Mutations in a minibinder against ribosomal protein bS6

The target was small ribosomal subunit protein bS6 from a Deltaproteobacteria bacterium.

Target sequence: MRRYETLFIVDPELTDENLKEVAEKFKNIILADKGHIIKYDEWGKRKLAYPVRKHDYGFYILLDYCGPSDIVNELERNMRIDERVLKYITVKISDSFDQEDLEEIKKAEKPAEIPQEAEKAEEVAAQETIEESSEHEKKVGERVESSESKEEKSSS

Starting binder, the first reference: SEDDFDKFIELLRNGKFGSPAEILLNIKIFLENSKDLTEKDYKRIIEVVKEHPLVSDIVIKQIKKLIKKAKKKQKKSQ

The predicted pose of the binder on its target:
């Protein structure tokens, strides 16, 4: 995979709902072309050095993503025809970006969402519980056979 | 205008950019709104951005492509 940044400027007069619609449209284009979104970052309203389509301000959004090399063509084609997008540019950040690189960024970005750290202490406890259940099941297997001898003595 | 070019060089040299994409976007917008840039002007843009910490080898190649495209458009209009 390759890693990209696309910085695009949208109509600053969009409602929050329309802004979400624009963002979801382009995120979905990335996902449909087998891409992965690394970061979606709204930089907000900024003054433009030159008016663009009679706008003095624009709403800046950064998409950081990875995927097949042809993903950029489809994304930019859709931005080019969307009247809500005033300007865009894509920059290739890396020619080589694999699943391991993506997982490393995912860990650094939200370790709490992966229950492996906090819930790895609890997964270790749950794994110890599973091992304890396995040990209990093993012990129950060995000792239940002994206890089934007692059960033949039969409290029922 | 020469004043606009000097201001743009100041921006590239001293500006705080959030990503390589912002650098390229500023260059793209400037080139689209500029007329009569000389070869010396294009070389100066490249020299200034080469020193920028966000501009790696892969990024500078893309800046050069952007400038090359702008030069072709200016040649056609002349």

All structures and outcomes here were computed rather than measured, so each statement about binding is a prediction drawn from a modeled interface.

1. We began with A to M at position 21, in the binder's helix 2, where alanine only grazed target E5, L7, L62, I89 and V91. The calculation strongly disfavored this design, and the reference stood. Methionine lay against target E5, T6, L7, I89 and V91, but the binder adopted a different pose. The original arrangement probably had no room for so long a side chain.

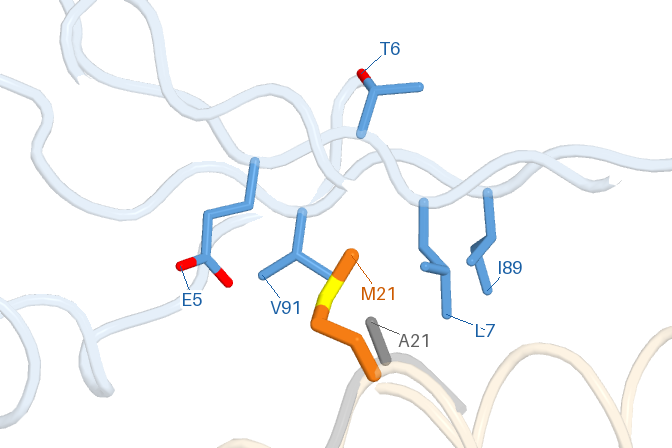
A to M at position 21 near target E5, L7, I89 and V91, with the old binder laid onto the new pose, the old side chain gray, the new one orange and target residues blue. The close-ups each come from a single predicted structure, whose polar contacts are dashed; the text counts only contacts that most of the models share.

2. Next came L to M at position 25, also in helix 2, where leucine rested on target L7, I9 and I89. This design was predicted to bind more tightly and became the reference, so M25 was carried forward. Methionine kept those partners and reached target K87 and Y88, while binder K28 and I29 also gained contact with K87. An unbranched, flexible side chain may follow this largely hydrophobic strand surface better than leucine does.

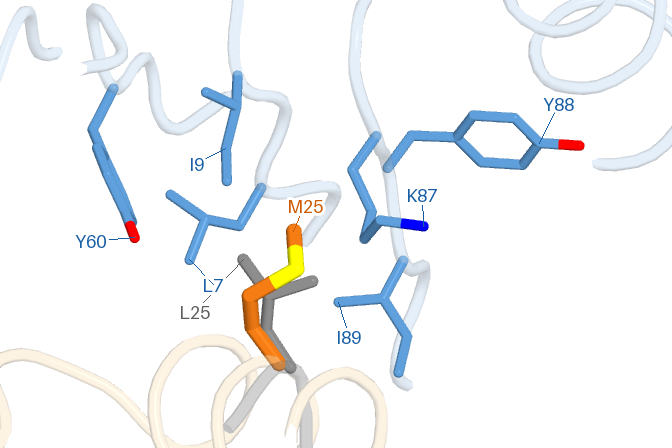
L to M at position 25, with target L7, I9, Y60, K87, Y88 and I89.

3. The mutation P to Y at position 20 replaced a helix 2 proline that leaned on target I93. It was expected to reduce affinity greatly and was dropped. Tyrosine touched target I93 and E5 and made a backbone hydrogen bond to E5, but the pose shifted and binder S19 lost its own hydrogen bond to that glutamate. The compact proline may have held the start of the helix in a way the large ring could not.

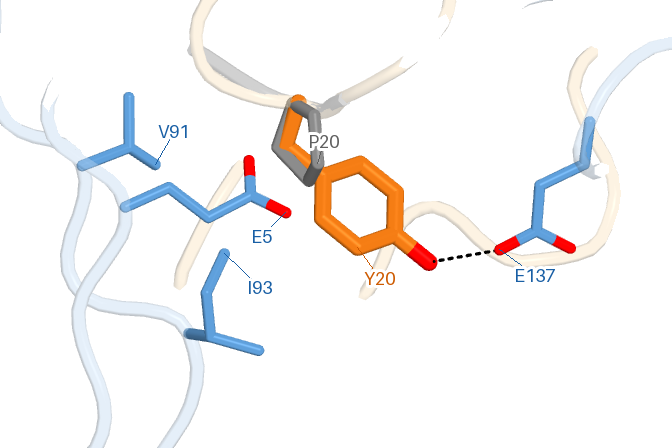
P to Y at position 20 near target E5, V91 and I93, with the old binder laid onto the new pose.

4. In helix 4, I to E at position 58 changed a residue lying along target K92, I93 and S94. Weaker binding was predicted, so isoleucine stayed. Glutamate formed a salt bridge with K92, but it gave up I93 and S94 and brought its negative charge close to target D95. The lost packing and the likely repulsion seem to have outweighed the new ion pair.

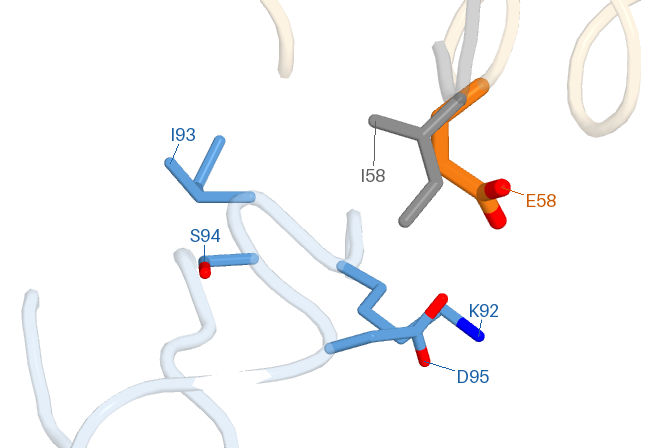
I to E at position 58, with target K92, I93, S94 and D95.

5. One turn along, the design carried Q to E at position 62. The glutamine touched target V91 and K92 and hydrogen-bonded to the backbone of K92. The calculation disfavored the mutation, and we left it behind. Glutamate retained only V91. It has nearly the same shape but lacks the amide that can donate a hydrogen bond to a backbone carbonyl, which plausibly explains the loss.

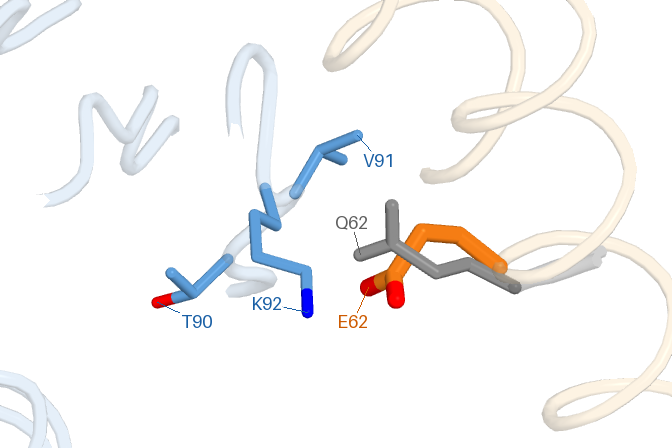
Q to E at position 62, with target T90, V91 and K92.

6. Back in helix 2, L to F at position 24 altered a side chain seated on target I89 and V91. This design was predicted to bind more weakly than the reference, which remained in place. Phenylalanine met the same residues, yet binder K28 lost target K87 and binder Q62 lost target V91. The ring may have been bulky enough to lift its neighbors away.

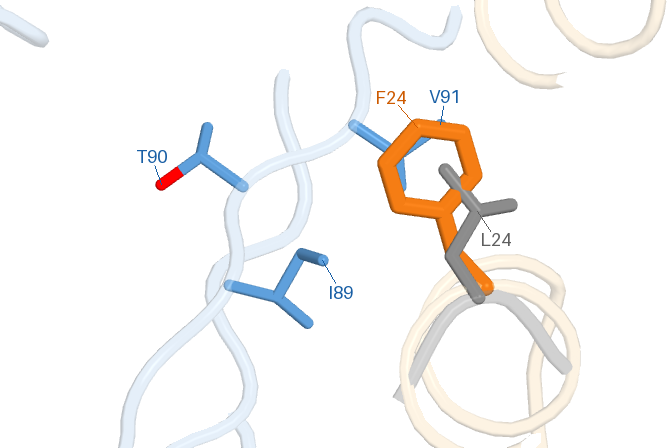
L to F at position 24, with target I89, T90 and V91.

7. With E to K at position 22, we reversed the charge of a helix 2 residue that touched target L7 and W43 and formed a salt bridge with target R46. The mutation was expected to reduce affinity and was not kept. Lysine preserved the contacts with L7 and W43, but the salt bridge was gone. That points to the negative charge as the useful feature here.

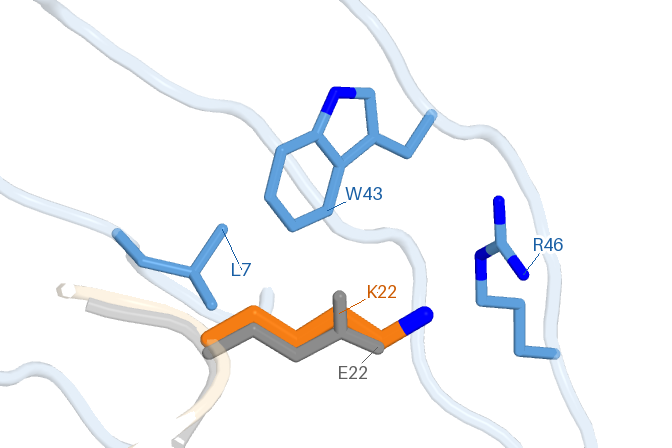
E to K at position 22, with target L7, W43 and R46.

8. In the loop before helix 2 came S to P at position 19. Serine hydrogen-bonded to target E5 and rested against target W43. Predicted affinity was essentially unchanged, and the reference kept its serine. Proline gave up the hydrogen bond but touched W43 and target L62, while binder A21 gained contact with E5. The added packing may have offset the missing polar interaction.

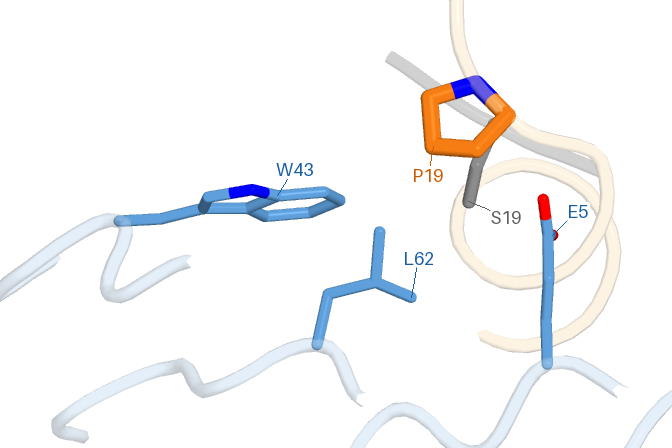
S to P at position 19, with target E5, W43 and L62.

9. The next mutation was V to W at position 59, where the helix 4 valine only brushed target V91 and K92. Much weaker binding was predicted, so valine remained. Tryptophan pressed against target V91 and I93, and the pose moved. Binder S19 and A21 lost their hydrogen bonds to target E5, and binder P20 left I93. Despite some new contacts elsewhere, the large ring appears to have acted as a wedge.

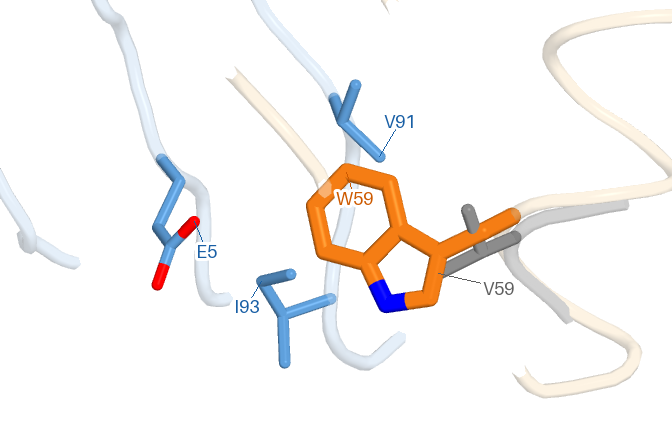
V to W at position 59 near target E5, V91 and I93, with the old binder laid onto the new pose.

10. Farther down helix 2, I to L at position 29 rearranged a side chain that touched target Y50 and K87. The calculation had no real preference, and the reference stayed as it was. Leucine held on to K87 and let go of Y50, suggesting that this particular contact with the tyrosine contributed little.

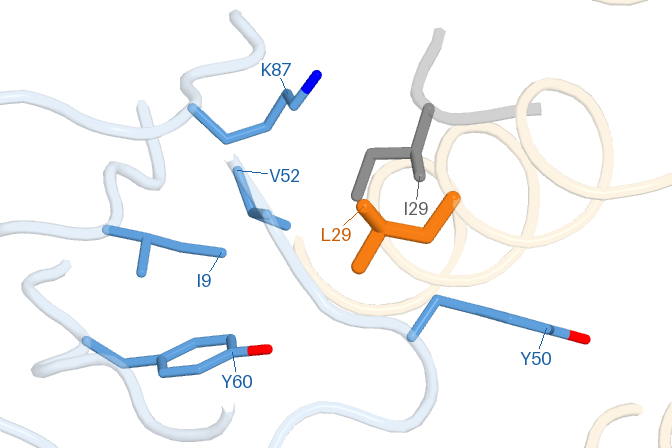
I to L at position 29, with target I9, Y50, V52, Y60 and K87.

11. We then saw A to V at position 21, where the reference alanine made a backbone hydrogen bond to target E5. This design was expected to reduce affinity sharply and was set aside. Valine touched target L7 and V91, but the bond to E5 disappeared. Binder Q62 gained a hydrogen bond to the backbone of target T90, while binder P20 lost target I93 and binder I58 lost target K92 and S94. Together with the methionine result, this suggested a space too tight for much more than a methyl group.

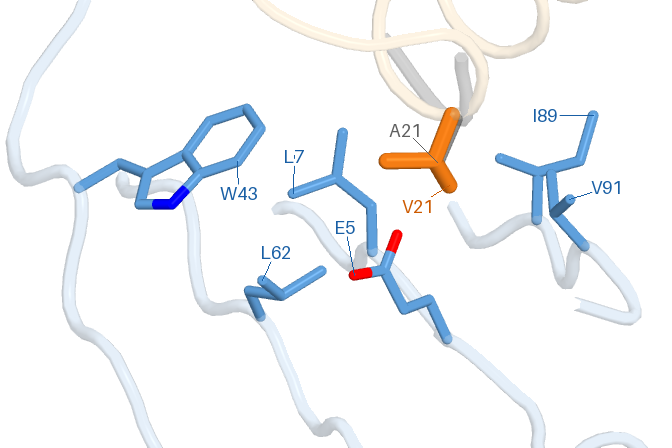
A to V at position 21 near target E5, L7, W43, L62, I89 and V91, with the old binder laid onto the new pose.

12. The mutation F to L at position 30 replaced a helix 2 ring that lay against target Y50. It was disfavored by the calculation, and phenylalanine was retained. Leucine still touched Y50, so the contacts alone did not explain the result. An aromatic ring may suit the tyrosine better, or may better support the binder's own fold.

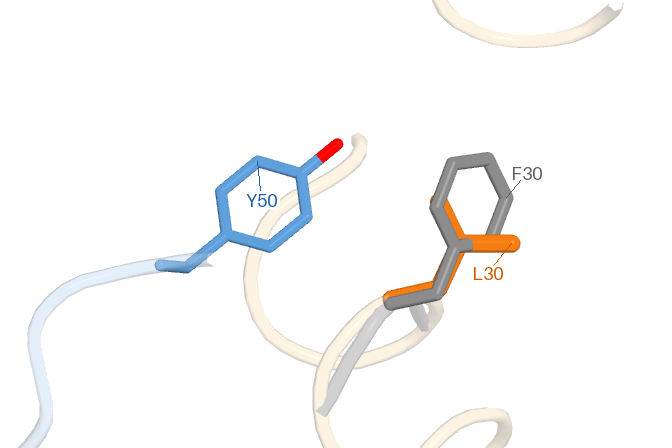
F to L at position 30, with target Y50.

13. Then came L to W at position 24, the leucine resting on target I89 and V91. The design was predicted to bind far more weakly, leaving the reference unchanged. Tryptophan reached the same partners, but the pose shifted. As with phenylalanine, binder K28 lost target K87 and binder Q62 lost target V91. The penalty grew with ring size, consistent with crowding.

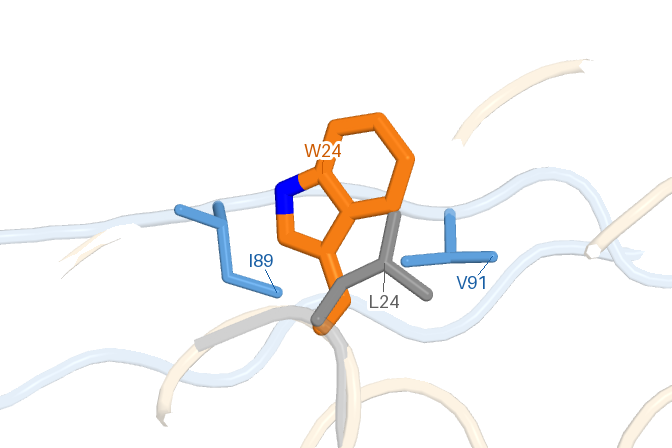
L to W at position 24 near target I89 and V91, with the old binder laid onto the new pose.

14. In helix 4, L to N at position 66 changed a residue that made only glancing contact with target I89. Reduced affinity was expected, and the mutation was not adopted. Asparagine was just as marginal a partner for I89, and binder V59 gained contact with target V91, so the interface offered no clear explanation. Leucine may help hold the binder's helices together, and asparagine is a poorer helix former.

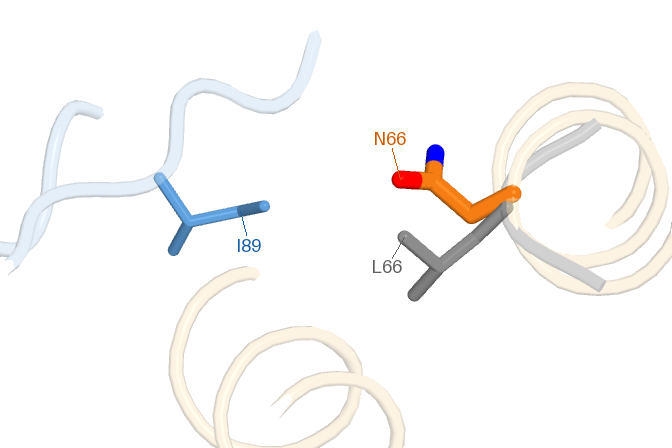
L to N at position 66, with target I89.

15. Over in helix 1, D to V at position 4 replaced an aspartate that scarcely reached target Y50. The design was predicted to bind about as tightly as the reference, which we kept. Valine also only skimmed Y50, probably too lightly for a hydrophobic side chain to gain anything.

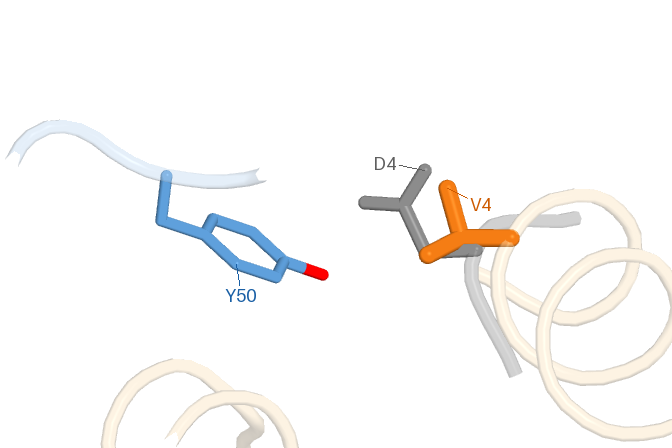
D to V at position 4, with target Y50.

16. The mutation G to K at position 18 added a side chain in the loop before helix 2, where glycine had just grazed target W43. The calculation favored it, and this design, carrying K18 and M25, became the reference. Lysine lay against W43, although its positive charge came close to target R46. Contact between its long aliphatic stem and the indole ring apparently outweighed any repulsion.

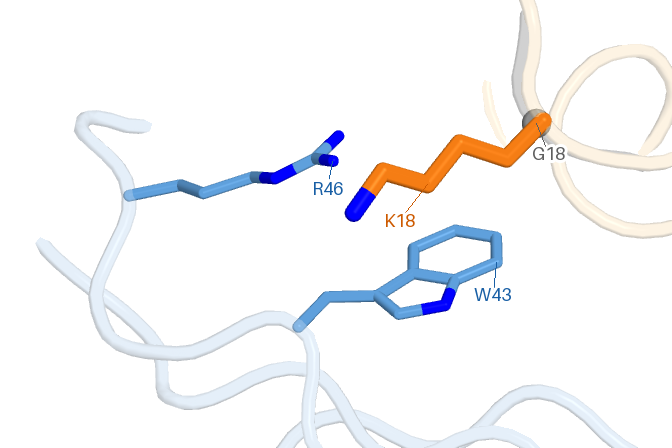
G to K at position 18, with target W43 and R46.

17. With V to R at position 59, we returned to the valine that lightly touched target V91 and K92. A large drop in affinity was predicted, and the reference held. Arginine contacted V91 and hydrogen-bonded to the backbone of K92, and binder Q62 bonded to the backbone of target T90. However, the pose shifted, separating binder P20 from target I93, binder A21 from target E5 and binder I29 from target K87. Arginine and tryptophan differ greatly in chemistry, so their shared bulk was the likely problem.

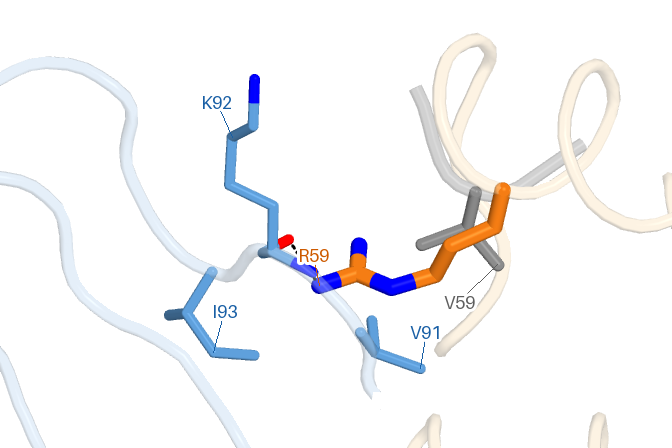
V to R at position 59 near target V91, K92 and I93, with the old binder laid onto the new pose.

18. In helix 2, K to F at position 28 replaced a lysine lying across target K87 and I89. The calculation neither favored nor disfavored the mutation, and lysine stayed. Phenylalanine touched the same residues, suggesting that either an aliphatic stem or a ring could cover this spot and that the charge was dispensable.

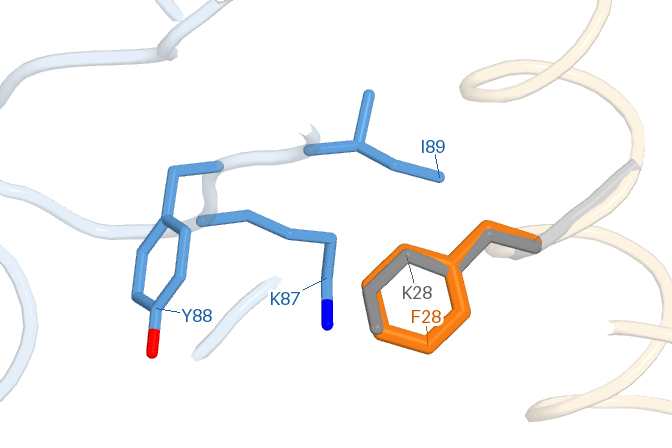
K to F at position 28, with target K87, Y88 and I89.

19. The mutation D to E at position 4 lengthened the helix 1 residue at the fringe of target Y50. No appreciable change in affinity was expected, so aspartate remained. Glutamate hardly reached Y50 either. Taken with the valine result, this suggested that position 4 had little say in the interface.

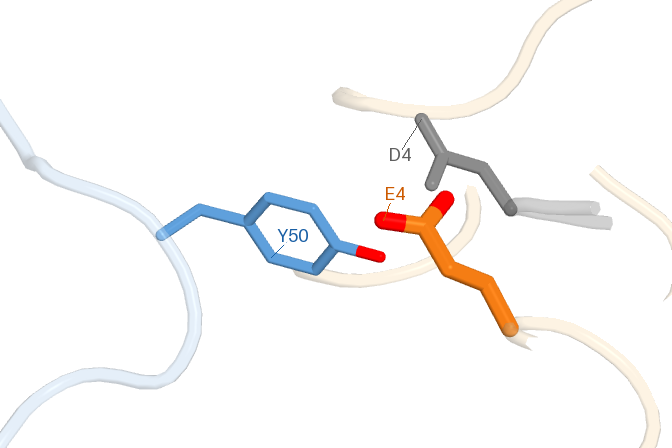
D to E at position 4, with target Y50.

The best design overall was the reference from design 16, combining L to M at position 25 with G to K at position 18. It was predicted to bind more tightly than the starting binder, with a confidently modeled interface.

Final sequence: SEDDFDKFIELLRNGKFKSPAEILMNIKIFLENSKDLTEKDYKRIIEVVKEHPLVSDIVIKQIKKLIKKAKKKQKKSQ

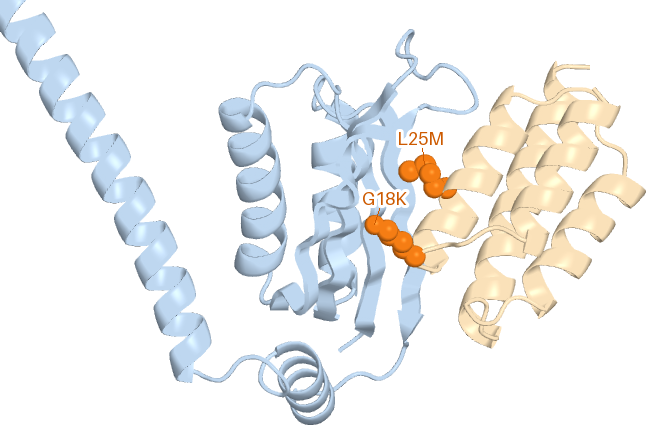
The whole final complex, with the target pale blue, the binder pale orange and the side chains that differ from the start as orange spheres.

So what did this target want from a binder? The predictions favored helix 2 lying closely across the target's strands, with a flexible hydrophobic M25 over target L7, I9 and K87 through I89, and a moderately sized L24 on target I89 and V91. Near target W43, they favored lysine over glycine at binder position 18, and an acidic E22 to pair with target R46. Binder P20 suited target I93, and aromatic F30 was preferred beside target Y50. In helix 4, they favored hydrophobic I58 along target K92 through S94, the amide of Q62 for the target's K92 backbone, and leucine at position 66.

Binder positions 4, 19, 28 and 29 tolerated the mutations tried, while the salt bridge from binder E32 to target K87 went untested. The predictions disfavored acids at binder positions 58 and 62 and a positive charge at 22. Above all, they disfavored added bulk at binder positions 20, 21, 24 and 59, where larger side chains touched the target but disturbed the fit around them.